The starting design is an antibody Fv that sits across the helices and loops of PhoB, an OmpR-family phosphate regulon response regulator from an unclassified Bradyrhizobium. All structures and outcomes described here are computed, not measured.

Target sequence: MEVPKNQASKQLSDGDEQSNSARVACSRDHLEFLDVVMDVRTQRVSRSGRPIKMRPVEFRLLQYFLEHPQQVFSRAELLSSIWGQHLHVVSRTVDVHVGRLRKALNKNGQPNCIRTVHSRGYSLDAQD

Starting design: VH: EVTLKESGPALVKPTQTLTLTCTFSGFSLSTSDVFVGWIRQPPGKALEWLANIDSNDNKEYNPSLKNRLTISKDTSKNQVVLTMTNMDPVDTATYYCARDYWKGLDVWGQGTMVTVSS VL: DIQMTQSPSSLSASVGDRVTITCLASNDIYYGLAWYQQKPGKAPKLLIYAADKLESGVPSRFSGSGSGTDYTLTISSLQPEDFATYYCQQDFSNEWTFGGGTKVEIK

Co-folded model of the target and the binder:
Amino acid sequence: MEVPKNQASKQLSDGDEQSNSARVACSRDHLEFLDVVMDVRTQRVSRSGRPIKMRPVEFRLLQYFLEHPQQVFSRAELLSSIWGQHLHVVSRTVDVHVGRLRKALNKNGQPNCIRTVHSRGYSLDAQD
Amino acid sequence: EVTLKESGPALVKPTQTLTLTCTFSGFSLSTSDVFVGWIRQPPGKALEWLANIDSNDNKEYNPSLKNRLTISKDTSKNQVVLTMTNMDPVDTATYYCARDYWKGLDVWGQGTMVTVSS
Amino acid sequence: DIQMTQSPSSLSASVGDRVTITCLASNDIYYGLAWYQQKPGKAPKLLIYAADKLESGVPSRFSGSGSGTDYTLTISSLQPEDFATYYCQQDFSNEWTFGGGTKVEIK
């Protein structure tokens, strides 16, 4: 799997909400892709400038996708990365949480950005 | 005005099957943001989660009790039903149903005491 | 299974004291933790969700903090009505695990 290098530079944030026009900084505490913006330090997420309410597990799942935009993850990879190998959860749990994440992100009619890759898993990706 | 109310028998004999019904109002299990679950508390002891169900019929069970529990819902009646098989005196407890609406168990029923004895 | 270890199991304190209750998760739960207050004969009441978010109508003397596996409930100035048992509960997995509870007794 070859991931575009520019994704890594956008996965980190200095946790700054101070200024946005000339001084926006990408750090491990500030993640974004398309119109989705996450502040890891404050546990806040927005889409198109509108705050999104999200349960902790969907927040963690989205954080993982934002740390690796456009990368395709299998259900097994997502399961182990989010819940760990020693938890007794099934791979269908991933589908449930991806569904909830999509509903939260698309609530105001925005285009889906969590793509199902047939036979492979899921990716945070532009649909176009 | 969100409410939940537990109903079922107050007394069950050992080996019998317990059926509890949670009837709720003020919300619907037609959205994916809502869970209804069951928690029990033996007298003087800690809370123990039993099972939950969401609007898409996704179900989870306490692993130590999984083979004894069945949870189901009837969205037209605003009900969630818990069935627990092979009851034993150690299962004597207050049984609660509660709602999780994206921010923890924000509404609880008053609980129903179930005693398991001969 | 995520195990929740809550401590202490009981404590005694005076009105006005700062009280701290801790929960340790066996696995990272990424702020997926809630705190409940339960008075005798009553159902539990939600105090804190998502580790640090105060539920509506809960007094500001209650606060939550922590990350990873270590979480804390703090009562900044204990009041007579705060005599109760407190429970943490993880909701990061779909298996809602409760801690063993902390009974707070007022001297």
């Amino acid at each position: 799997m070859e991931v575009p290098k520019n994704q890594a530079s956008k996965q980190l944030s200095d946790g700054d909400e101070q200024s946005n026009s000339a001084r926006v900084a990408c750090s491990r505490d500030h993640l974004e892709f398309l119109d989705v913006v996450m502040d890891v330090r404050t546990q806040r997420v927005s889409r198109s400038g509108r705050p999104i309410k999200m349960r902790p597990v969907e927040f963690r799942l989205l954080q993982y996708f934002l740390e690796h935009p456009q990368q395709v993850f299998s259900r097994a990879e997502l399961l182990s990365s989010i819940w760990g190998q020693h938890l007794h959860v099934v791979s269908r749990t991933v589908d449930v949480h991806v569904g909830r994440l999509r509903k939260a992100l698309n609530k105001n009619g925005q285009p889906n950005c969590i793509r199902t890759v047939h036979s492979r898993g899921y990716s945070l990706d532009a649909q176009d | 005005e969100v409410t939940l109310k537990e109903s079922g028998p107050a007394l069950v004999k050992p080996t019998q099957t317990l059926t509890l019904t949670c009837t709720f109002s003020g919300f619907s299990l037609s959205t994916s943001d809502v869970f209804v679950g069951w928690i029990r508390q033996p007298p003087g002891k800690a809370l123990e989660w039993l099972a939950n169900i969401d609007s898409n019929d996704n179900k989870e069970y306490n692993p130590s009790l999984k083979n004894r529990l069945t949870i189901s819902k009837d969205t037209s009646k605003n009900q969630v039903v818990l069935t627990m098989t092979n009851m034993d005196p150690v299962d004597t407890a207050t049984y609660y149903c509660a709602r999780d609406y994206w921010k923890g168990l924000d509404v609880w029923g008053q609980g129903t005491m179930v005693t398991v004895s001969s | 299974d995520i195990q929740m270890t809550q401590s202490p199991s009981s404590l005694s304190a005076s009105v006005g004291d700062r009280v701290t209750i801790t929960c340790l998760a066996s696995n990272d739960i990424y702020y997926g933790l809630a705190w409940y207050q339960q008075k005798p004969g009553k159902a539990p009441k939600l105090l804190i969700y998502a580790a640090d978010k105060l539920e509506s109508g809960v007094p500001s003397r209650f606060s939550g903090s922590g990350s990873g596996t270590d979480y804390t409930l703090t009562i900044s100035s204990l009041q007579p009505e705060d005599f109760a048992t407190y429970y943490c509960q993880q909701d990061f997995s779909n298996e809602w695990t409760f801690g063993g509870g902390t009974k707070v007794e007022i001297k």

Residues are numbered sequentially along each chain, not by an antibody scheme. Heavy-chain Asp33 and Asp100 make backbone hydrogen bonds to target Arg55, with which Asp100 also forms a salt bridge. Heavy-chain Asp54 pairs with target Arg100, and Phe35 rests against both arginines. Heavy-chain Trp102 lies against target Lys53 and Arg55, and heavy-chain Asn58 meets target Val96.

Light-chain Tyr30, Tyr31 and Ile2 touch target Arg60, Gln43 and Leu87, respectively. Light-chain Phe92 nestles among target Pro56, Val57, Arg60, Ile82 and Trp83, while light-chain Asn94 hydrogen-bonds to target His97. Each trial modifies the template, meaning the best design so far, and is compared with it.

## Trial 1

Suppose heavy-chain tryptophan 102 changes to lysine and light-chain tyrosine 30 to glutamate. What happens to binding?

Prediction: Binding decreases, and the template stays. The original rings lie against target Lys53, Arg55 and Arg60, and aromatic faces generally suit such long, positive side chains. Losing them may matter, but the variant has no reliable pose, and neither substitution is isolated.

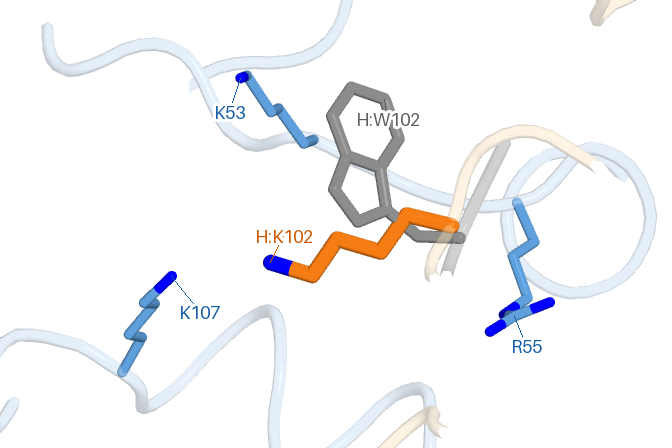
Heavy-chain tryptophan 102 to lysine is overlaid on the template's pose, with the old side chain gray, the new one orange, and target Lys53, Arg55 and Lys107 blue. The close-ups each come from a single predicted structure, whose polar contacts are dashed; some don't hold up in repeat predictions, and the text doesn't count them.

## Trial 2

Does changing light-chain tyrosine 30 to isoleucine hurt binding?

Prediction: Yes, it hurts binding, and the template stays. Tyrosine rests against target Arg60, whereas the isoleucine variant cannot be placed with confidence. Hydrophobic bulk alone seems a poor replacement for the ring.

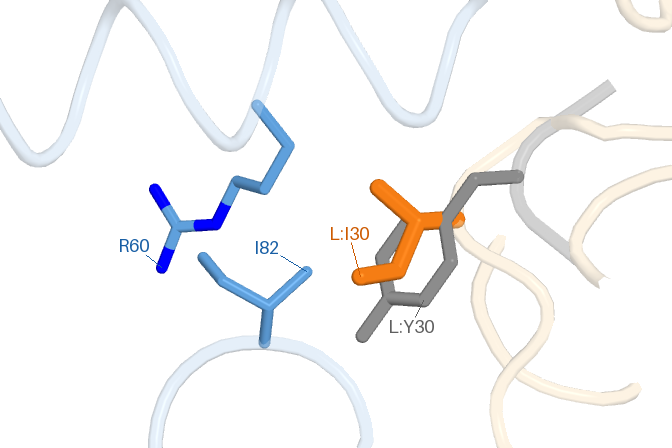
Light-chain tyrosine 30 to isoleucine is shown with target Arg60 and Ile82.

## Trial 3

What is the likely effect of changing heavy-chain valine 34 and tryptophan 102 both to glutamate?

Prediction: Likely no real change in binding, so the template stays. Heavy-chain Glu102 trades the ring's packing for a salt bridge to target Lys53, while Glu34 loses valine's faint contact with target Arg55. Heavy-chain Thr31 gains a backbone hydrogen bond to target Lys103, and light-chain Asn94 loses its bond to target His97. These exchanges may cancel.

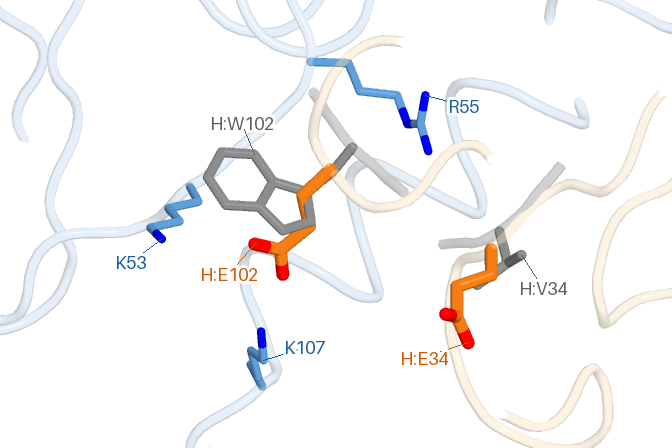
Heavy-chain valine 34 and tryptophan 102, each changed to glutamate, appear with target Lys53, Arg55 and Lys107.

## Trial 4

Evaluate the effect on affinity of heavy-chain aspartate 54 to glutamate with light-chain alanine 50 to arginine.

Prediction: Affinity increases greatly, and this variant becomes the template. Where alanine only grazes target Pro56, light-chain Arg50 lies against it and hydrogen-bonds to the backbone of target Met54. Light-chain Lys53 also gains a bond to the backbone of target Thr42, while heavy-chain Glu54 keeps the salt bridge to target Arg100.

The new bonds plausibly outweigh the contacts that heavy-chain Phe35 loses with target Arg100, and light-chain Phe92 and Asn94 with target Ile82 and His97. This trial alone cannot credit either substitution.

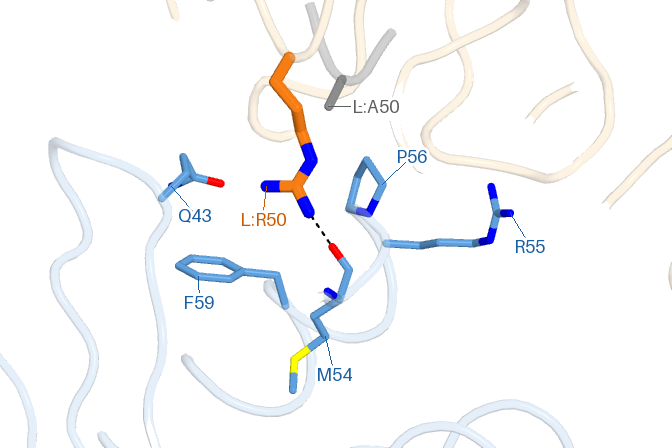
Light-chain alanine 50 to arginine is shown with target Gln43, Met54, Arg55, Pro56 and Phe59.

## Trial 5

Comment on whether heavy-chain glutamate 60 to tryptophan with light-chain tyrosine 30 to glutamate favours or disfavours binding.

Prediction: The pair strongly disfavours binding and is dropped. Heavy-chain Glu60 has no steady target contact to lose, whereas light-chain Tyr30 meets target Arg60. Losing that ring fits the earlier setbacks, though without a dependable pose the bulky tryptophan remains a suspect too.

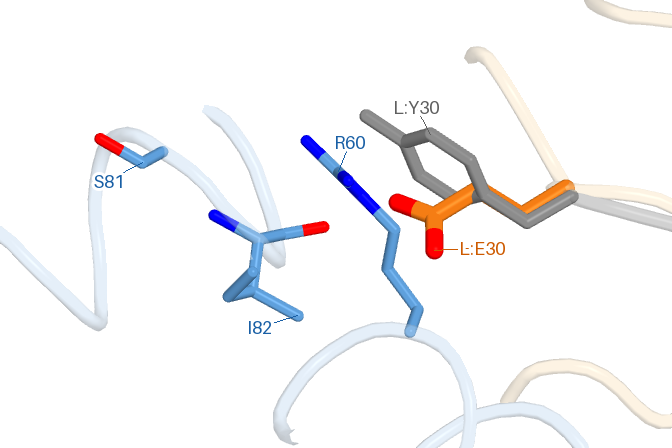
Light-chain tyrosine 30 to glutamate is overlaid on the template's pose beside target Arg60, Ser81 and Ile82.

## Trial 6

Suppose heavy-chain phenylalanine 35 changes to glycine and tryptophan 102 to lysine. What happens to binding?

Prediction: Binding decreases, and the template stays. Glycine loses the ring's contact with target Arg55. Lysine touches only target Lys53, where tryptophan also covers Met54 and Arg55.

The pose shifts: heavy-chain Glu54 switches from target Arg100 to Arg55, and heavy-chain Asp33 and Glu60 pair with target Lys107 and Arg100, respectively. These salt bridges apparently fail to repay the lost packing and the lost backbone hydrogen bonds to target Arg55.

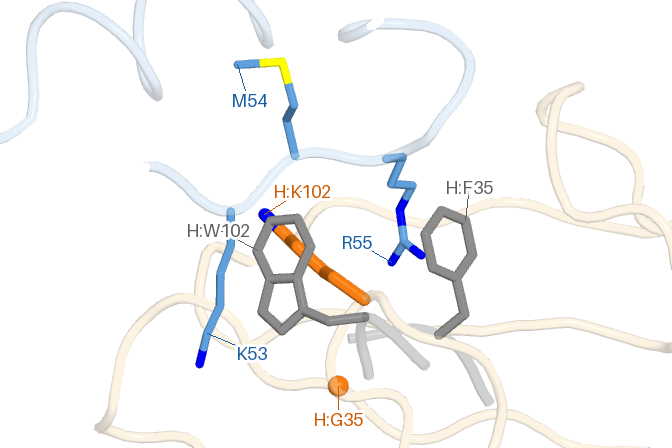
Heavy-chain phenylalanine 35 to glycine and tryptophan 102 to lysine appear with target Lys53, Met54 and Arg55.

## Trial 7

Does changing heavy-chain aspartate 100 to tyrosine and light-chain arginine 50 to glutamate hurt binding?

Prediction: Yes, severely, and the template stays. No trustworthy pose emerges, but chemistry suggests a reason. Tyrosine cannot reproduce aspartate's salt bridge to target Arg55, and glutamate cannot donate arginine's hydrogen bond to the backbone of target Met54.

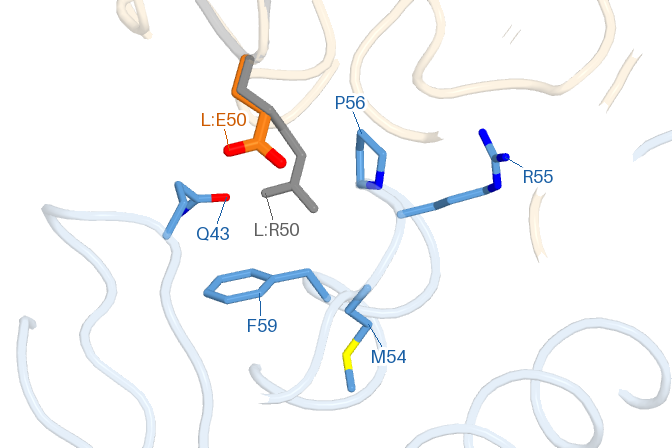
Light-chain arginine 50 to glutamate is overlaid on the template's pose near target Met54, Arg55 and Pro56.

## Trial 8

What is the likely effect of light-chain aspartate 91 to glutamate?

Prediction: Likely no real change in binding, so the template stays. Both acids merely brush target Pro56, and the extra length appears to find no new partner.

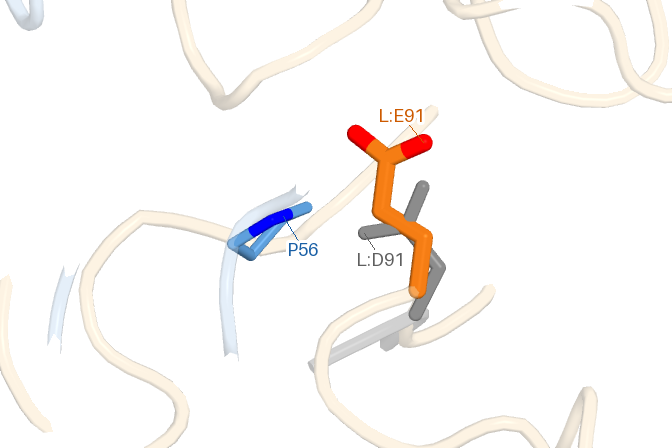
Light-chain aspartate 91 to glutamate is shown with target Pro56.

## Trial 9

Evaluate the effect on affinity of heavy-chain tryptophan 102 to isoleucine with light-chain serine 93 to leucine.

Prediction: There is no discernible effect on affinity, and the template stays. Isoleucine keeps contact with target Lys53 and Met54 but loses Arg55. Leucine reaches target Trp83 and His86, where serine has no steady partner, and light-chain Asn27 also meets that histidine. The added packing may be offset by the lost ring and by heavy-chain Lys103 approaching the similarly charged target Lys53.

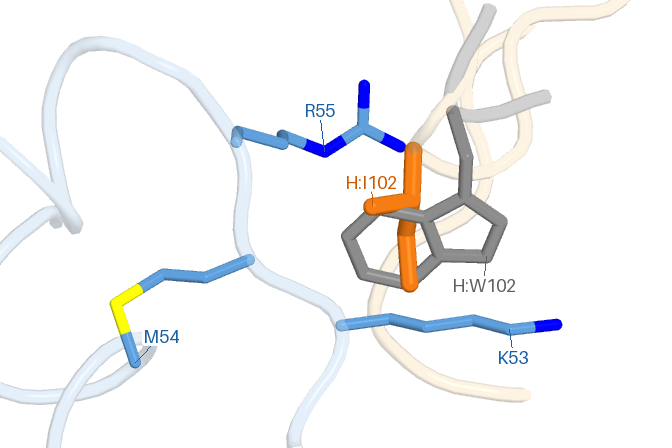
Heavy-chain tryptophan 102 to isoleucine is shown with target Lys53, Met54 and Arg55.

## Trial 10

Comment on whether light-chain glutamate 95 to isoleucine favours or disfavours binding.

Prediction: It favours binding, and the substitution joins the template. Either side chain only skims target His88, so the contacts do not explain the gain.

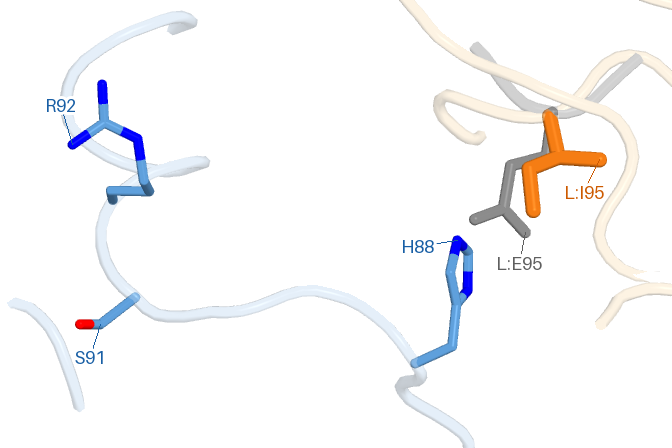
Light-chain glutamate 95 to isoleucine is shown with target His88, Ser91 and Arg92.

## Trial 11

Suppose light-chain arginine 50 changes to alanine. What happens to binding?

Prediction: Binding decreases sharply, and the template stays. Alanine still touches target Pro56 but loses the bond to the backbone of Met54. The hydrogen bonds from light-chain Lys53 to target Thr42 and heavy-chain Asp100 to target Arg55 also vanish, although light-chain Phe92 gains contact with target Trp83. This single substitution isolates the arginine's value and suggests that it steadies neighbouring bonds too.

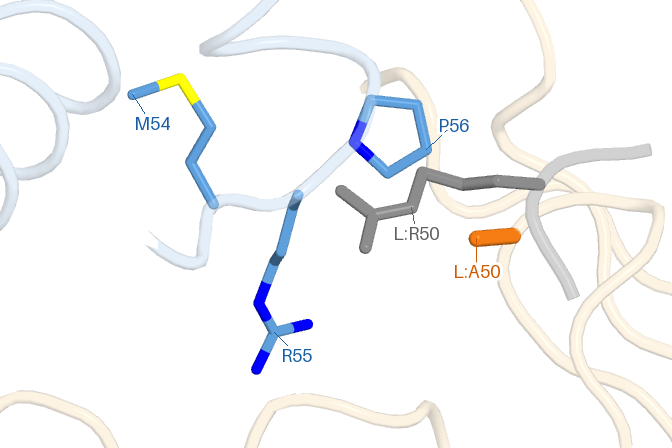
Light-chain arginine 50 to alanine is shown with target Met54, Arg55 and Pro56.

## Trial 12

Does changing light-chain arginine 50 to alanine and isoleucine 95 to serine hurt binding?

Prediction: Yes, it hurts greatly, and the template stays. The variant's placement is uncertain. Losing arginine's bond to target Met54 could account for the drop, leaving unclear the cost of removing an isoleucine that scarcely reaches target His88.

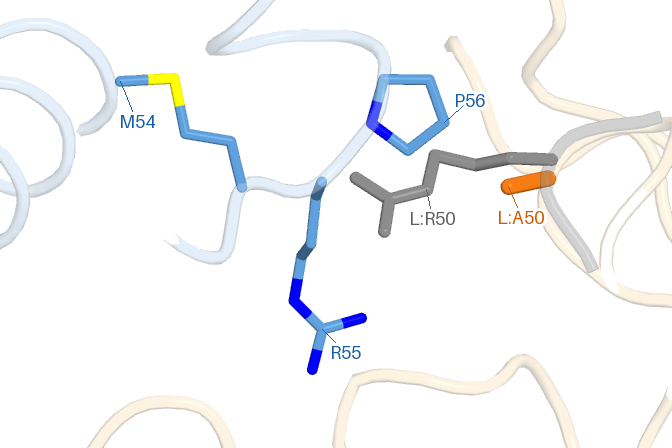
Light-chain arginine 50 to alanine appears beside target Met54, Arg55 and Pro56.

## Trial 13

What is the likely effect of heavy-chain tryptophan 102 to aspartate with light-chain phenylalanine 92 to tryptophan?

Prediction: Likely a large loss in binding, so the template stays. Aspartate gives up the packing against target Lys53 and Arg55 and only grazes the latter. It may be too short for the salt bridge that glutamate makes in trial 3. Light-chain Trp92 retains target Pro56, Val57 and Arg60 and adds Ile82, but more contact need not mean a better fit, and either substitution could be responsible.

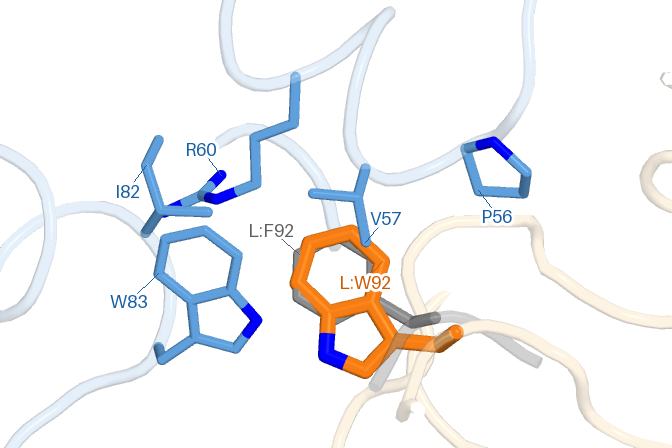
Light-chain phenylalanine 92 to tryptophan is shown with target Pro56, Val57, Arg60, Ile82 and Trp83.

## Trial 14

Evaluate the effect on affinity of light-chain tyrosine 30 to glutamate with tyrosine 31 to leucine.

Prediction: Affinity decreases steeply, and the template stays. The rings that meet target Arg60 and Gln43 are both removed, and no convincing pose results. Every variant carrying light-chain Glu30 fares worse, hinting that opposite charge cannot replace the ring beside target Arg60, though this substitution is never tested alone.

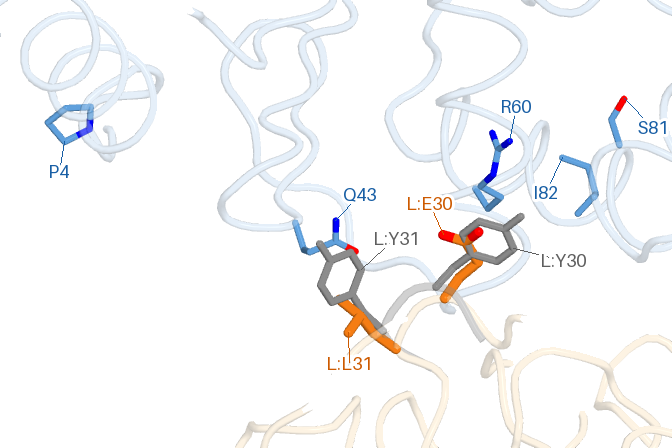
Light-chain tyrosine 30 to glutamate and tyrosine 31 to leucine appear with target Gln43, Arg60, Ser81 and Ile82.

## Trial 15

Comment on whether heavy-chain phenylalanine 35 to aspartate favours or disfavours binding.

Prediction: It does neither, and the template stays. Packing against target Arg55 and Arg100 gives way to salt bridges with both. Heavy-chain Asp33 also pairs with target Arg100. At target Arg55, heavy-chain Tyr101 gains a backbone hydrogen bond while Asp100 loses its salt bridge. The acids may be competing for the same arginines, limiting any net gain.

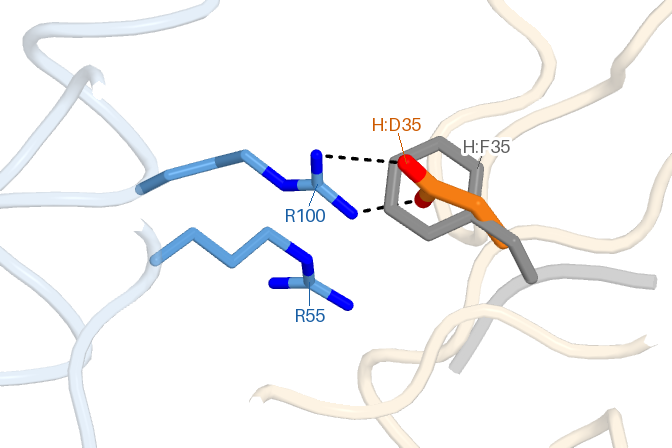
Heavy-chain phenylalanine 35 to aspartate is shown with target Arg55 and Arg100.

## Trial 16

Suppose heavy-chain tryptophan 102 changes to glycine and light-chain arginine 50 to alanine. What happens to binding?

Prediction: Binding decreases greatly, and the template stays. The pose is unresolved, but such small residues are unlikely to replace the contacts spanning target Lys53 to Pro56. Removing the arginine is already costly by itself, so glycine's share is unknown.

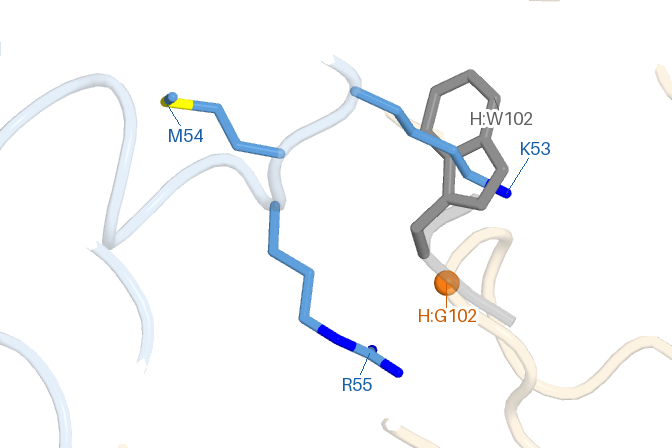
Heavy-chain tryptophan 102 to glycine is shown with target Lys53, Met54 and Arg55.

## Trial 17

Does changing heavy-chain glutamate 54 to aspartate and tyrosine 101 to glutamate hurt binding?

Prediction: No, it helps, and both substitutions enter the template. Aspartate keeps the salt bridge to target Arg100, though it loses glutamate's packing there. Where tyrosine only brushes target Lys53 and Arg55, heavy-chain Glu101 makes a backbone hydrogen bond to that arginine. Light-chain Lys53 also gains contact with target Arg44. The new bond and extra negative charge plausibly suit this basic patch, but the two substitutions are not separated.

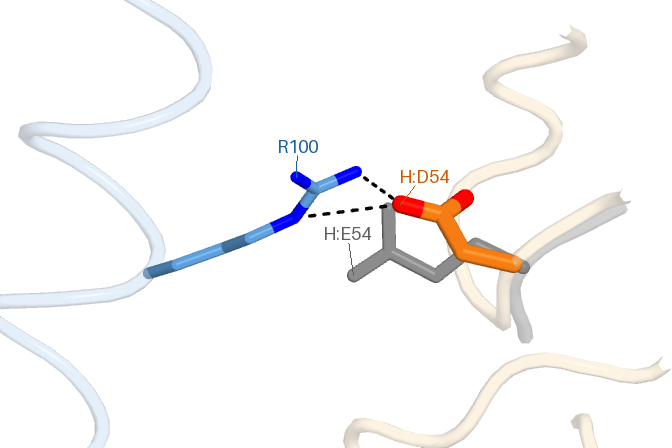
Heavy-chain glutamate 54 to aspartate is shown with target Arg100.

## What the target wants

The trial 17 variant ranks best overall, with a confidently modelled interface and far better predicted binding than the start. It carries heavy-chain tyrosine 101 to glutamate, light-chain alanine 50 to arginine and light-chain glutamate 95 to isoleucine. Heavy-chain position 54 is aspartate again.

Final design: VH: EVTLKESGPALVKPTQTLTLTCTFSGFSLSTSDVFVGWIRQPPGKALEWLANIDSNDNKEYNPSLKNRLTISKDTSKNQVVLTMTNMDPVDTATYYCARDEWKGLDVWGQGTMVTVSS VL: DIQMTQSPSSLSASVGDRVTITCLASNDIYYGLAWYQQKPGKAPKLLIYRADKLESGVPSRFSGSGSGTDYTLTISSLQPEDFATYYCQQDFSNIWTFGGGTKVEIK

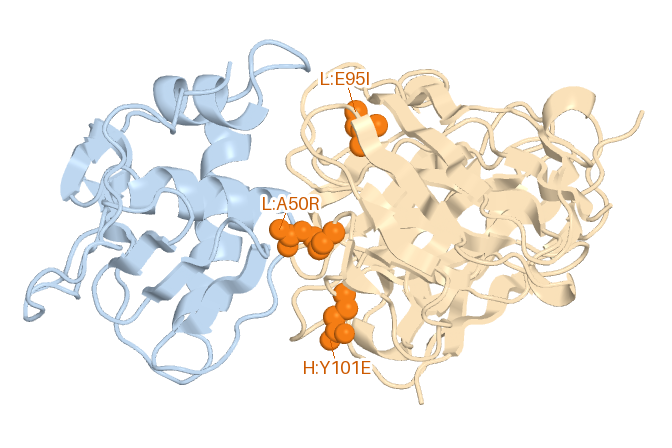
The final complex shows the target in pale blue and the binder in pale orange, with side chains that differ from the start as orange spheres.

The predictions favour an acidic heavy-chain surface around target Arg55 and Arg100, supplied by heavy-chain Asp33, Asp54, Asp100 and Glu101. Heavy-chain positions 35 and 102 suit aromatic rings, although acids that form salt bridges appear tolerated. They also favour light-chain Arg50 reaching the backbone of target Met54, light-chain Tyr30 against target Arg60 and, for unexplained reasons, light-chain Ile95. Light-chain Tyr31 and Phe92 supply further packing, though neither is tested alone.

The clearest things to avoid are replacing light-chain Arg50 and removing the ring of light-chain Tyr30. On the less direct evidence of paired substitutions, the predictions also disfavour tyrosine at heavy-chain position 100, and lysine, aspartate or glycine at heavy-chain position 102.